# Side-chain swaps in a nanobody against acylphosphatase

The target was an insect (Neoptera) acylphosphatase, from a family of small enzymes that hydrolyse acyl phosphates. The site lay mainly on a helical face, bordered by the N-terminal segment.

Target sequence: MPKECSNAKLVVLEKESPTHSDEQSENTATMASREIIHVEFEVYGKVQGVFFRKNTVDQASKLKLKGWCMNTPSGTVKGAMEGDAASIREMKHWLANVGSKMSRIDKAEFRNEKSISTFTFPNFSVRH

Starting nanobody: EVQLVESGGGLVQAGGSLRLSCVASGIIVSRSLMAWYRQPPGNERDWVATIFRGRLYYADSVKGRFTVSRDNAKNTLYLQMNSLEPEDTATYYCWDYTSDIWGQGTLVTVSS

Predicted starting complex, target first:
Amino acid sequence: MPKECSNAKLVVLEKESPTHSDEQSENTATMASREIIHVEFEVYGKVQGVFFRKNTVDQASKLKLKGWCMNTPSGTVKGAMEGDAASIREMKHWLANVGSKMSRIDKAEFRNEKSISTFTFPNFSVRH
Amino acid sequence: EVQLVESGGGLVQAGGSLRLSCVASGIIVSRSLMAWYRQPPGNERDWVATIFRGRLYYADSVKGRFTVSRDNAKNTLYLQMNSLEPEDTATYYCWDYTSDIWGQGTLVTVSS
Repeated sequence: MPKECSNAKLVVLEKESPTHSDEQSENTATMASREIIHVEFEVYGKVQGVFFRKNTVDQASKLKLKGWCMNTPSGTVKGAMEGDAASIREMKHWLANVGSKMSRIDKAEFRNEKSISTFTFPNFSVRH
Repeated sequence: EVQLVESGGGLVQAGGSLRLSCVASGIIVSRSLMAWYRQPPGNERDWVATIFRGRLYYADSVKGRFTVSRDNAKNTLYLQMNSLEPEDTATYYCWDYTSDIWGQGTLVTVSS
């Protein structure tokens, strides 16, 4: 399987796909309801005490994402994010590779990715 | 079917420059999150630079020396590498996020 070898820092766990509703996009002139992607994340490495959460909030806000992040007792940062597919894709890459200036990212894991119809969160904030 | 083909690698003296190209088919480069990675001899692949929607991201080790760009008409991703150092010696790969496809790589050797 080339995916695990292809990008060791970007790990996808437990992705839920729509079954077969994608083939129902008829010719209703594409007033397509906006798809919102929900995904949960956990970032491993030197990510606490390095302004990682603040930078995550700033980046997520720039990308128009909603959700939250928090430090865990095990030394990681976890959270959830919601937004359009392109913004989620970009944020996944940022969490896995960029982070805050003083951080060292060993990996980022993503779980429970799914489409939702409305945002669950009003903004992107730090949770305590 | 997505294919990515890197070219432009070679032997260069420290302080020199190279421009790498990644010609893509099966995706539209201007709409894709794409990145350059490099694999130094005997080491893991390291992230180098990413381009998406007019946002550019660089690893700290290459900031100010490398520039990622694209030519939408040629469906091609570029990496301009300036002020090359021996530690930049690696096989350089382009990568497309959505397809998770890598090119075959192009070797860059920087001699002191």

Every structure and effect here was predicted, and none was measured. Numbering runs sequentially along each chain, without an antibody scheme.

The target presented R89, E90 and H93 on one helix. The nanobody covered them with its CDRs, while its framework W47 lay against target H93, N97 and V98.

## Step 1: D100N

D100, in the nanobody's CDR3, rested against target K3. With asparagine there, predicted affinity was higher, and this became the current lead. N100 made no lasting contact, although framework E44 now touched target S6. The contacts did not explain why removing the charge helped.

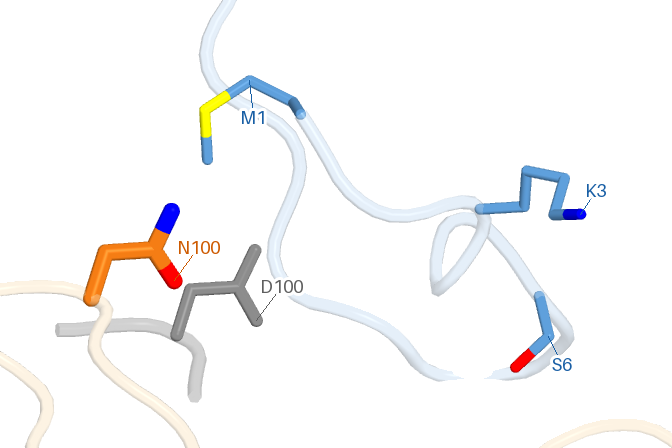
D100N near target M1, K3 and S6, with the old side chain gray, the new one orange and target residues blue. The close-ups each come from a single predicted structure, whose polar contacts are dashed; the discussion ignores those that don't recur across predictions.

## Step 2: F52Y

This swap added a hydroxyl to F52 in CDR2, whose ring lay on target A86 and E90. The variant was predicted to bind far worse and could not be placed reliably. In these surroundings, the hydroxyl may have lacked room or a partner.

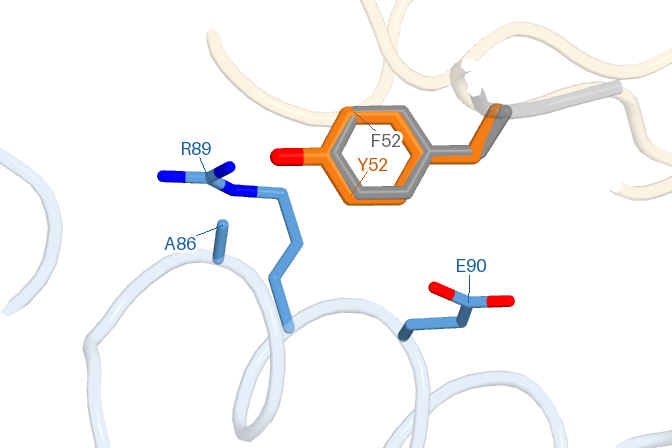
F52Y overlaid on the earlier pose, beside target A86, R89 and E90.

## Step 3: L33P

Proline replaced L33 in CDR1, which leaned on target R89 and H93. Predicted affinity was far lower, and no dependable complex emerged. Proline has less reach than leucine and no backbone NH, so both packing and local structure may have suffered.

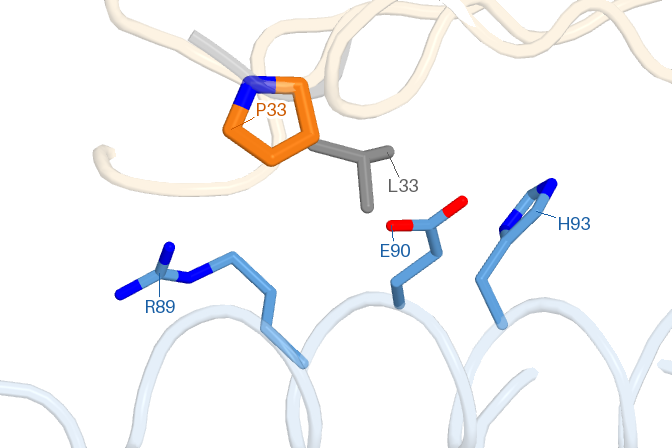
L33P overlaid on the earlier pose, with target R89, E90 and H93.

## Step 4: L33I and T98I

Isoleucine replaced both L33, against target R89 and H93, and CDR3's T98, which only grazed R89. The pair was predicted to bind far worse, with an uncertain pose. Branching nearer the backbone may have fitted position 33 poorly, but neither swap was tested alone.

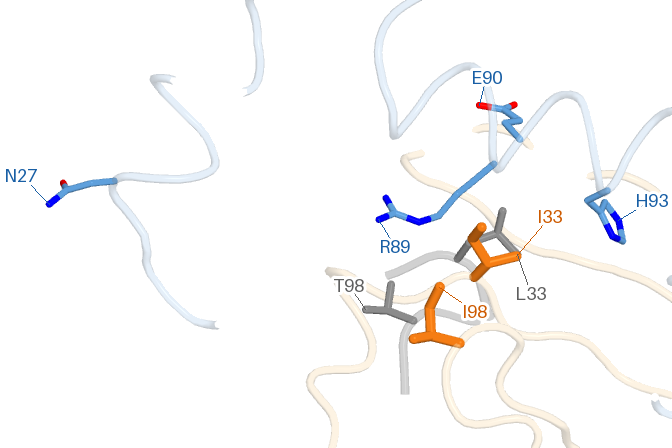
L33I and T98I with target N27, R89, E90 and H93.

## Step 5: I28T, S32R, T98Y and S99N

Of these CDR1 and CDR3 residues, only T98 reached the target, brushing R89. The combination had far lower predicted affinity and no well-defined pose. An arginine or a bulky tyrosine near target R89 could have been unfavourable, though no contacts were available to confirm it.

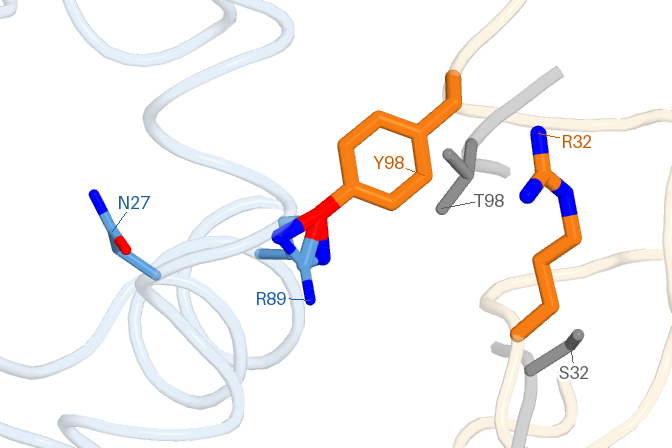
T98Y and S32R with target N27 and R89.

## Step 6: W95F and Y97E

In CDR3, W95 had no stable target contact, while Y97 lay against target L10 and R89. The double swap was predicted to bind better and became the current lead.

E97 lay against target H93 and hydrogen-bonded to it, while F95 stayed out of contact. Nanobody T98 settled onto target R89, and E44 left target S6. The new hydrogen bond may have helped, as may the smaller ring at 95.

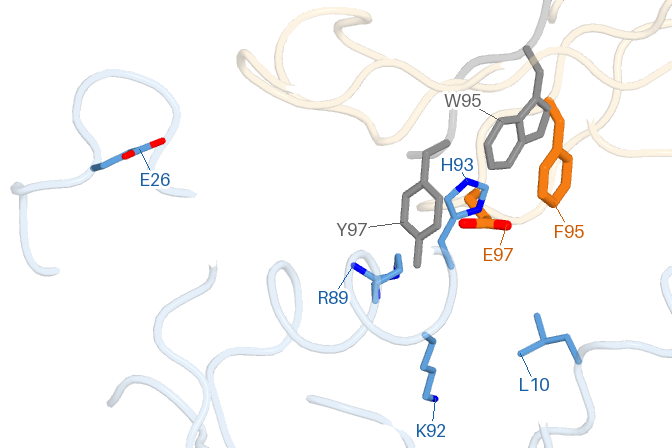
Y97E and W95F with target L10, R89, K92 and H93.

## Step 7: F52Y

F52, still on target A86 and E90, was again changed to tyrosine, now with the altered CDR3. Predicted affinity was far lower. The nanobody shifted, Y52 kept only target E90, and L33 lost target H93. Accommodating the hydroxyl seemed to cost packing nearby.

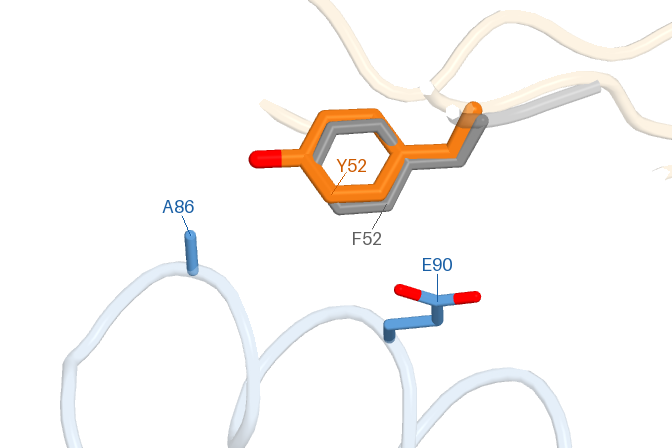
F52Y beside target A86 and E90.

## Step 8: F52Y, F95N, E97F and T98D

Here F52Y came with three CDR3 swaps. Beforehand, F52 touched target A86 and E90, F95 had no steady partner, E97 bonded to target H93, and T98 lay on target R89. This design was predicted to bind far better, and all four swaps passed into the current lead.

Y52 kept the old ring's contacts, and also lay against target R89 and hydrogen-bonded to it. D98 formed a salt bridge with the same arginine. F97 spread across target L10, R89, K92 and H93, while N95 just brushed target N7. Elsewhere, nanobody Y37 bonded to target N7, and R53 reached target A86 and paired with E90, against which R55 no longer packed.

Arginine suits this arrangement because its long side chain can lie against rings while its charged tip pairs with a carboxylate. Perhaps the new CDR3 held target R89 where the Y52 hydroxyl could use it, which would explain why tyrosine had fared badly alone. No single swap could be credited.

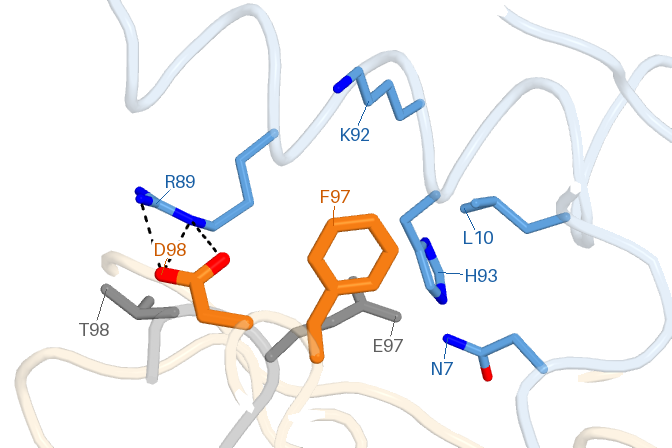
E97F and T98D with target N7, L10, R89, K92 and H93.

## Step 9: R53I and D98E

In the current lead, CDR2's R53 touched target A86, hydrogen-bonded to S87 and paired with E90, while D98 paired with target R89. Swapping both left predicted affinity far lower.

I53 made no persistent contact, and E98 kept the salt bridge without the packing. Nanobody Y52, Y57 and F97 each lost some packing too, although R55 regained it on target E90. Losing the polar contacts of R53 was a plausible cause, but the longer acid may have contributed.

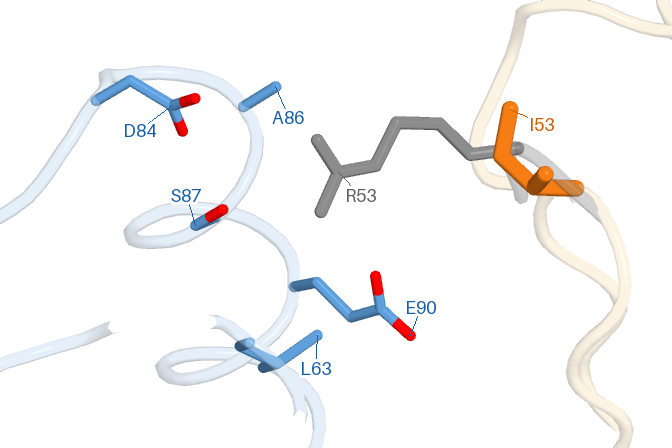
R53I with target D84, A86, S87 and E90.

## Step 10: Y57H

Y57 in CDR2 hydrogen-bonded to target Q59 and E90 and nestled against E90, H93, W94 and V98. With histidine there, the nanobody was predicted to bind far worse and had no trustworthy placement. The smaller ring probably could not both fill that surface and reach the polar partners.

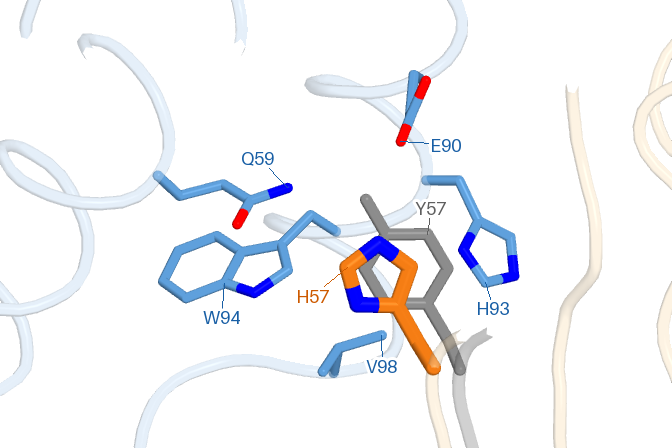
Y57H with target Q59, E90, H93, W94 and V98.

## Step 11: Y52F, R55S, F97L and D98V

Nanobody Y52, F97 and D98 all engaged target R89, while R55 lay on target L63 and paired with E90. Predicted affinity after the four swaps was far lower, and the pose was unresolved. Removing a hydroxyl, a ring and two charges together probably stripped away too much complementary chemistry.

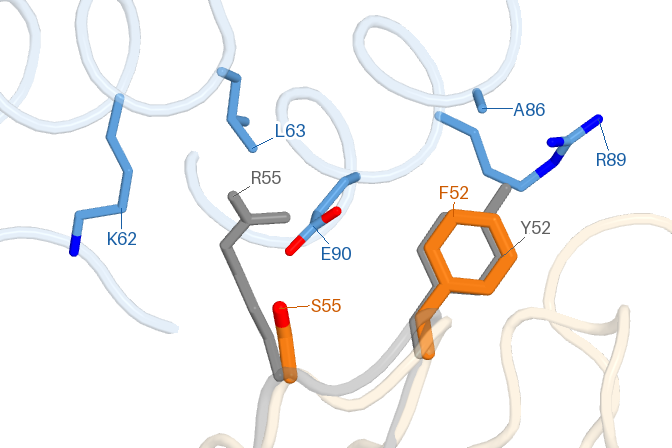
Y52F and R55S overlaid on the earlier pose, with target L63, A86, R89 and E90.

## Step 12: Y52D

Aspartate replaced Y52, which covered target A86, R89 and E90 and bonded to R89. The result was predicted to bind far worse, with no reliable complex. The likely costs were the missing ring and a negative charge close to target E90.

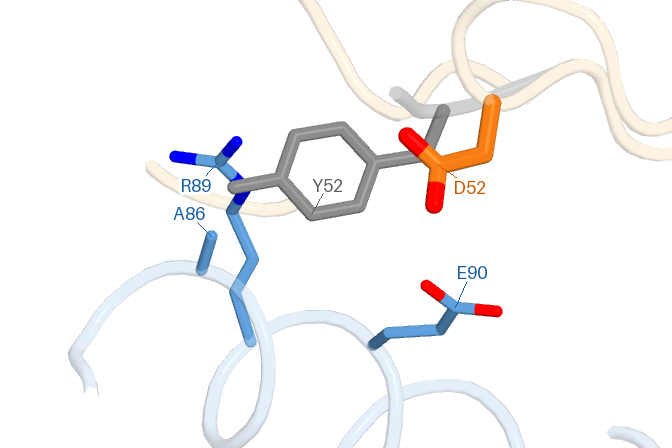
Y52D with target A86, R89 and E90.

## Step 13: R53Q, R55K, Y57Q and N95Y

R53, R55 and Y57 converged on target E90, whereas N95 only skimmed target N7. Changing all four gave far lower predicted affinity and left the placement uncertain. Disrupting the group around E90 seemed the likeliest reason, though added bulk at 95 could also have mattered.

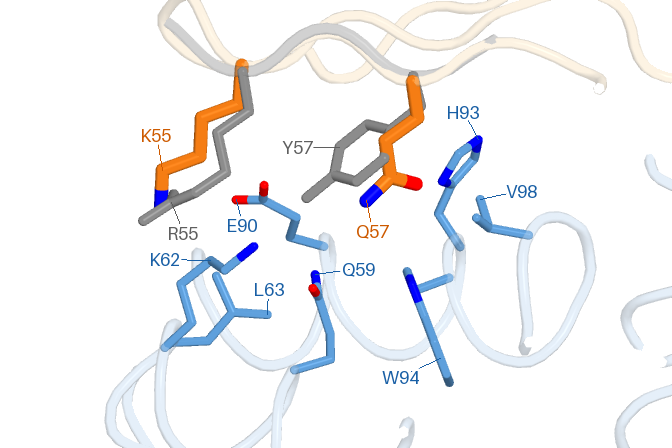
Y57Q and R55K overlaid on the earlier pose, with target Q59, L63, E90 and W94.

## Step 14: Y57F

This swap removed only the hydroxyl of Y57, the residue that bonded to target Q59 and E90. The variant was predicted to bind far worse and found no convincing pose. Since the ring remained, this was the clearest suggestion that those hydrogen bonds mattered.

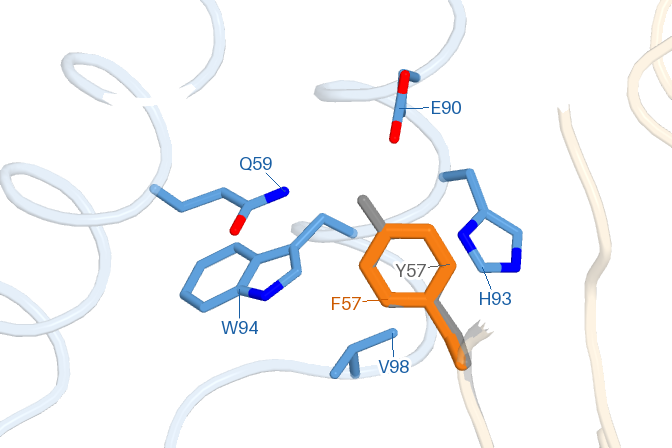
Y57F overlaid on the earlier pose, with target Q59, E90, H93, W94 and V98.

## Step 15: R31D, L33V, L56K and N100K

R31 and L56 had no steady target partners, L33 lay on target R89 and H93, and N100 by now bonded to target S6. Predicted affinity was far lower for this set.

The pose moved. V33 kept leucine's partners, K56 remained out of contact, and D31 and K100 only grazed target R89 and E4, respectively. F97 gained target A96, but Y52 lost its packing on R89, and framework Y37 and R45 lost hydrogen bonds to target N7 and the C5 backbone. A loosened hold on the N-terminal segment may have been part of the cost.

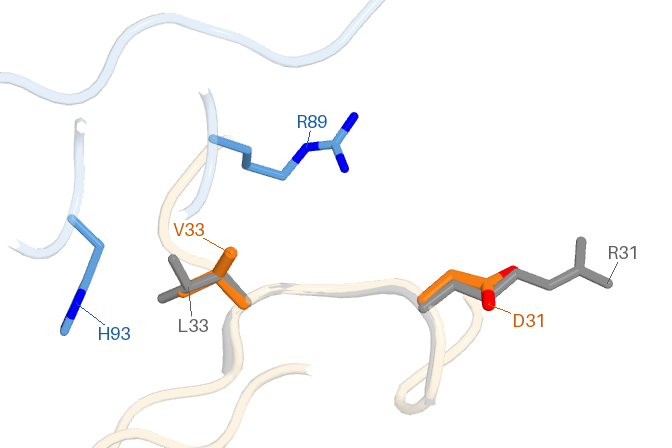
L33V and R31D with target R89 and H93, the old binder overlaid on the new pose.

## Step 16: Y52Q and R53E

These CDR2 neighbours together contacted target A86, S87, R89 and E90. Their replacement was predicted to bind far worse, and no pose could be trusted. Reversing the charge at 53 probably set up repulsion with target E90, on top of losing the ring at 52.

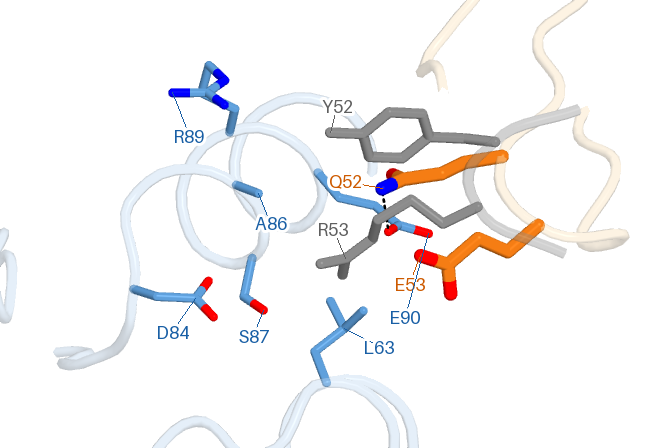
Y52Q and R53E with target A86, S87, R89 and E90.

## Step 17: D98N

D98, salt-bridged to target R89, became the similarly sized but neutral asparagine. Predicted affinity was lower. N98 still lay against R89, with a hydrogen bond in place of the salt bridge, suggesting that the charge itself was useful. The edge also rearranged: nanobody Y37 and R45 traded their hydrogen bonds for packing on target S6, which N100 lost.

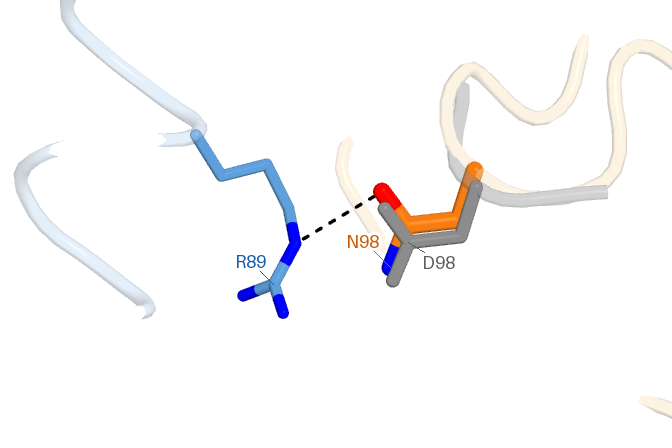
D98N beside target R89.

## Step 18: R55L and Y57F

R55 touched target L63 and paired with E90, and Y57 bonded to target Q59 and E90. With both made nonpolar, the nanobody was predicted to bind far worse and lacked a credible pose. Y57F had done as much alone, so the effect of leucine could not be read.

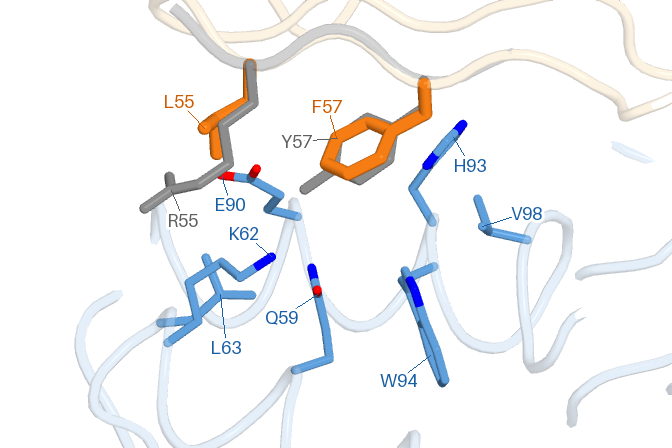
Y57F and R55L overlaid on the earlier pose, with target Q59, L63, E90 and W94.

## Step 19: R55K, Y57F, F97I and D98W

These swaps altered R55 and Y57, partners of target E90, along with F97 and D98, partners of target R89. Predicted affinity was far lower, with no dependable placement. Losing the Y57 hydroxyl may have sufficed, and removing the acid at 98 probably added to the cost.

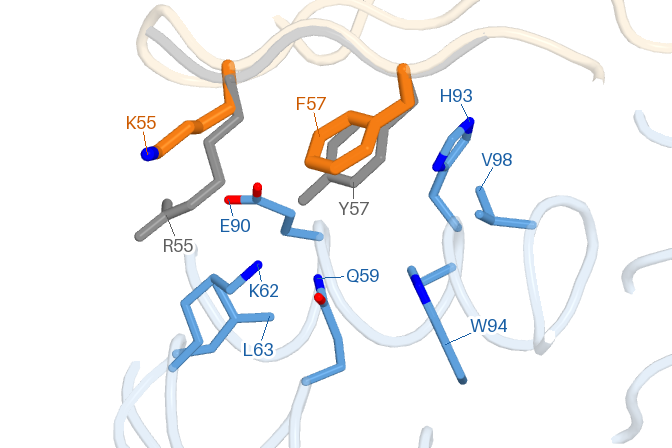
Y57F and R55K overlaid on the earlier pose, with target Q59, L63, E90 and W94.

## The final design and what the target wants

The best design came from step 8 and was predicted to bind far better than the start. Its net changes were F52Y, W95N, Y97F, T98D and D100N.

Final nanobody: EVQLVESGGGLVQAGGSLRLSCVASGIIVSRSLMAWYRQPPGNERDWVATIYRGRLYYADSVKGRFTVSRDNAKNTLYLQMNSLEPEDTATYYCNDFDSNIWGQGTLVTVSS

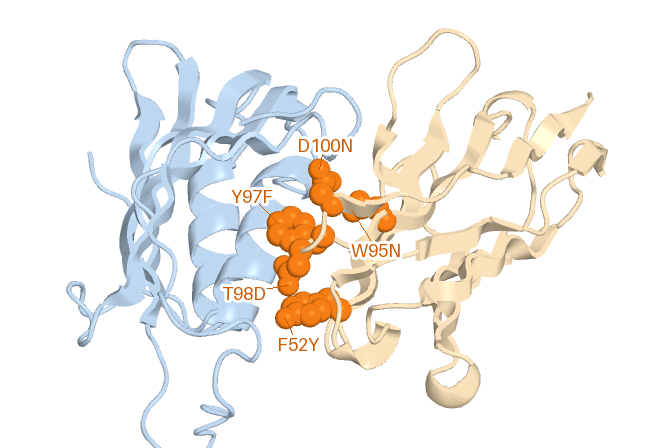
The final complex, with the target pale blue, the binder pale orange and side chains that differ from the start as orange spheres.

The predictions favoured a binder that met both of the target's adjacent charges, R89 and E90. For E90, that meant arginines at nanobody positions 53 and 55 and tyrosine at 57, which also bonded to target Q59. The tyrosine had the firmest support, since the arginines were never changed alone. For R89, it meant aspartate at 98, flanked by aromatic rings at 52 and 97. Tyrosine at 52 was favoured only alongside the CDR3 carrying N95, F97 and D98.

Around that centre, the preferred design kept L33, W47 and T50 against target H93, and used Y37, R45, N100 and W102 to hydrogen-bond to the target's N-terminal segment. The predictions argued against losing the hydroxyl at 57, neutralising 98, placing proline at 33, or bringing acidic side chains into positions 52 and 53 beside target E90.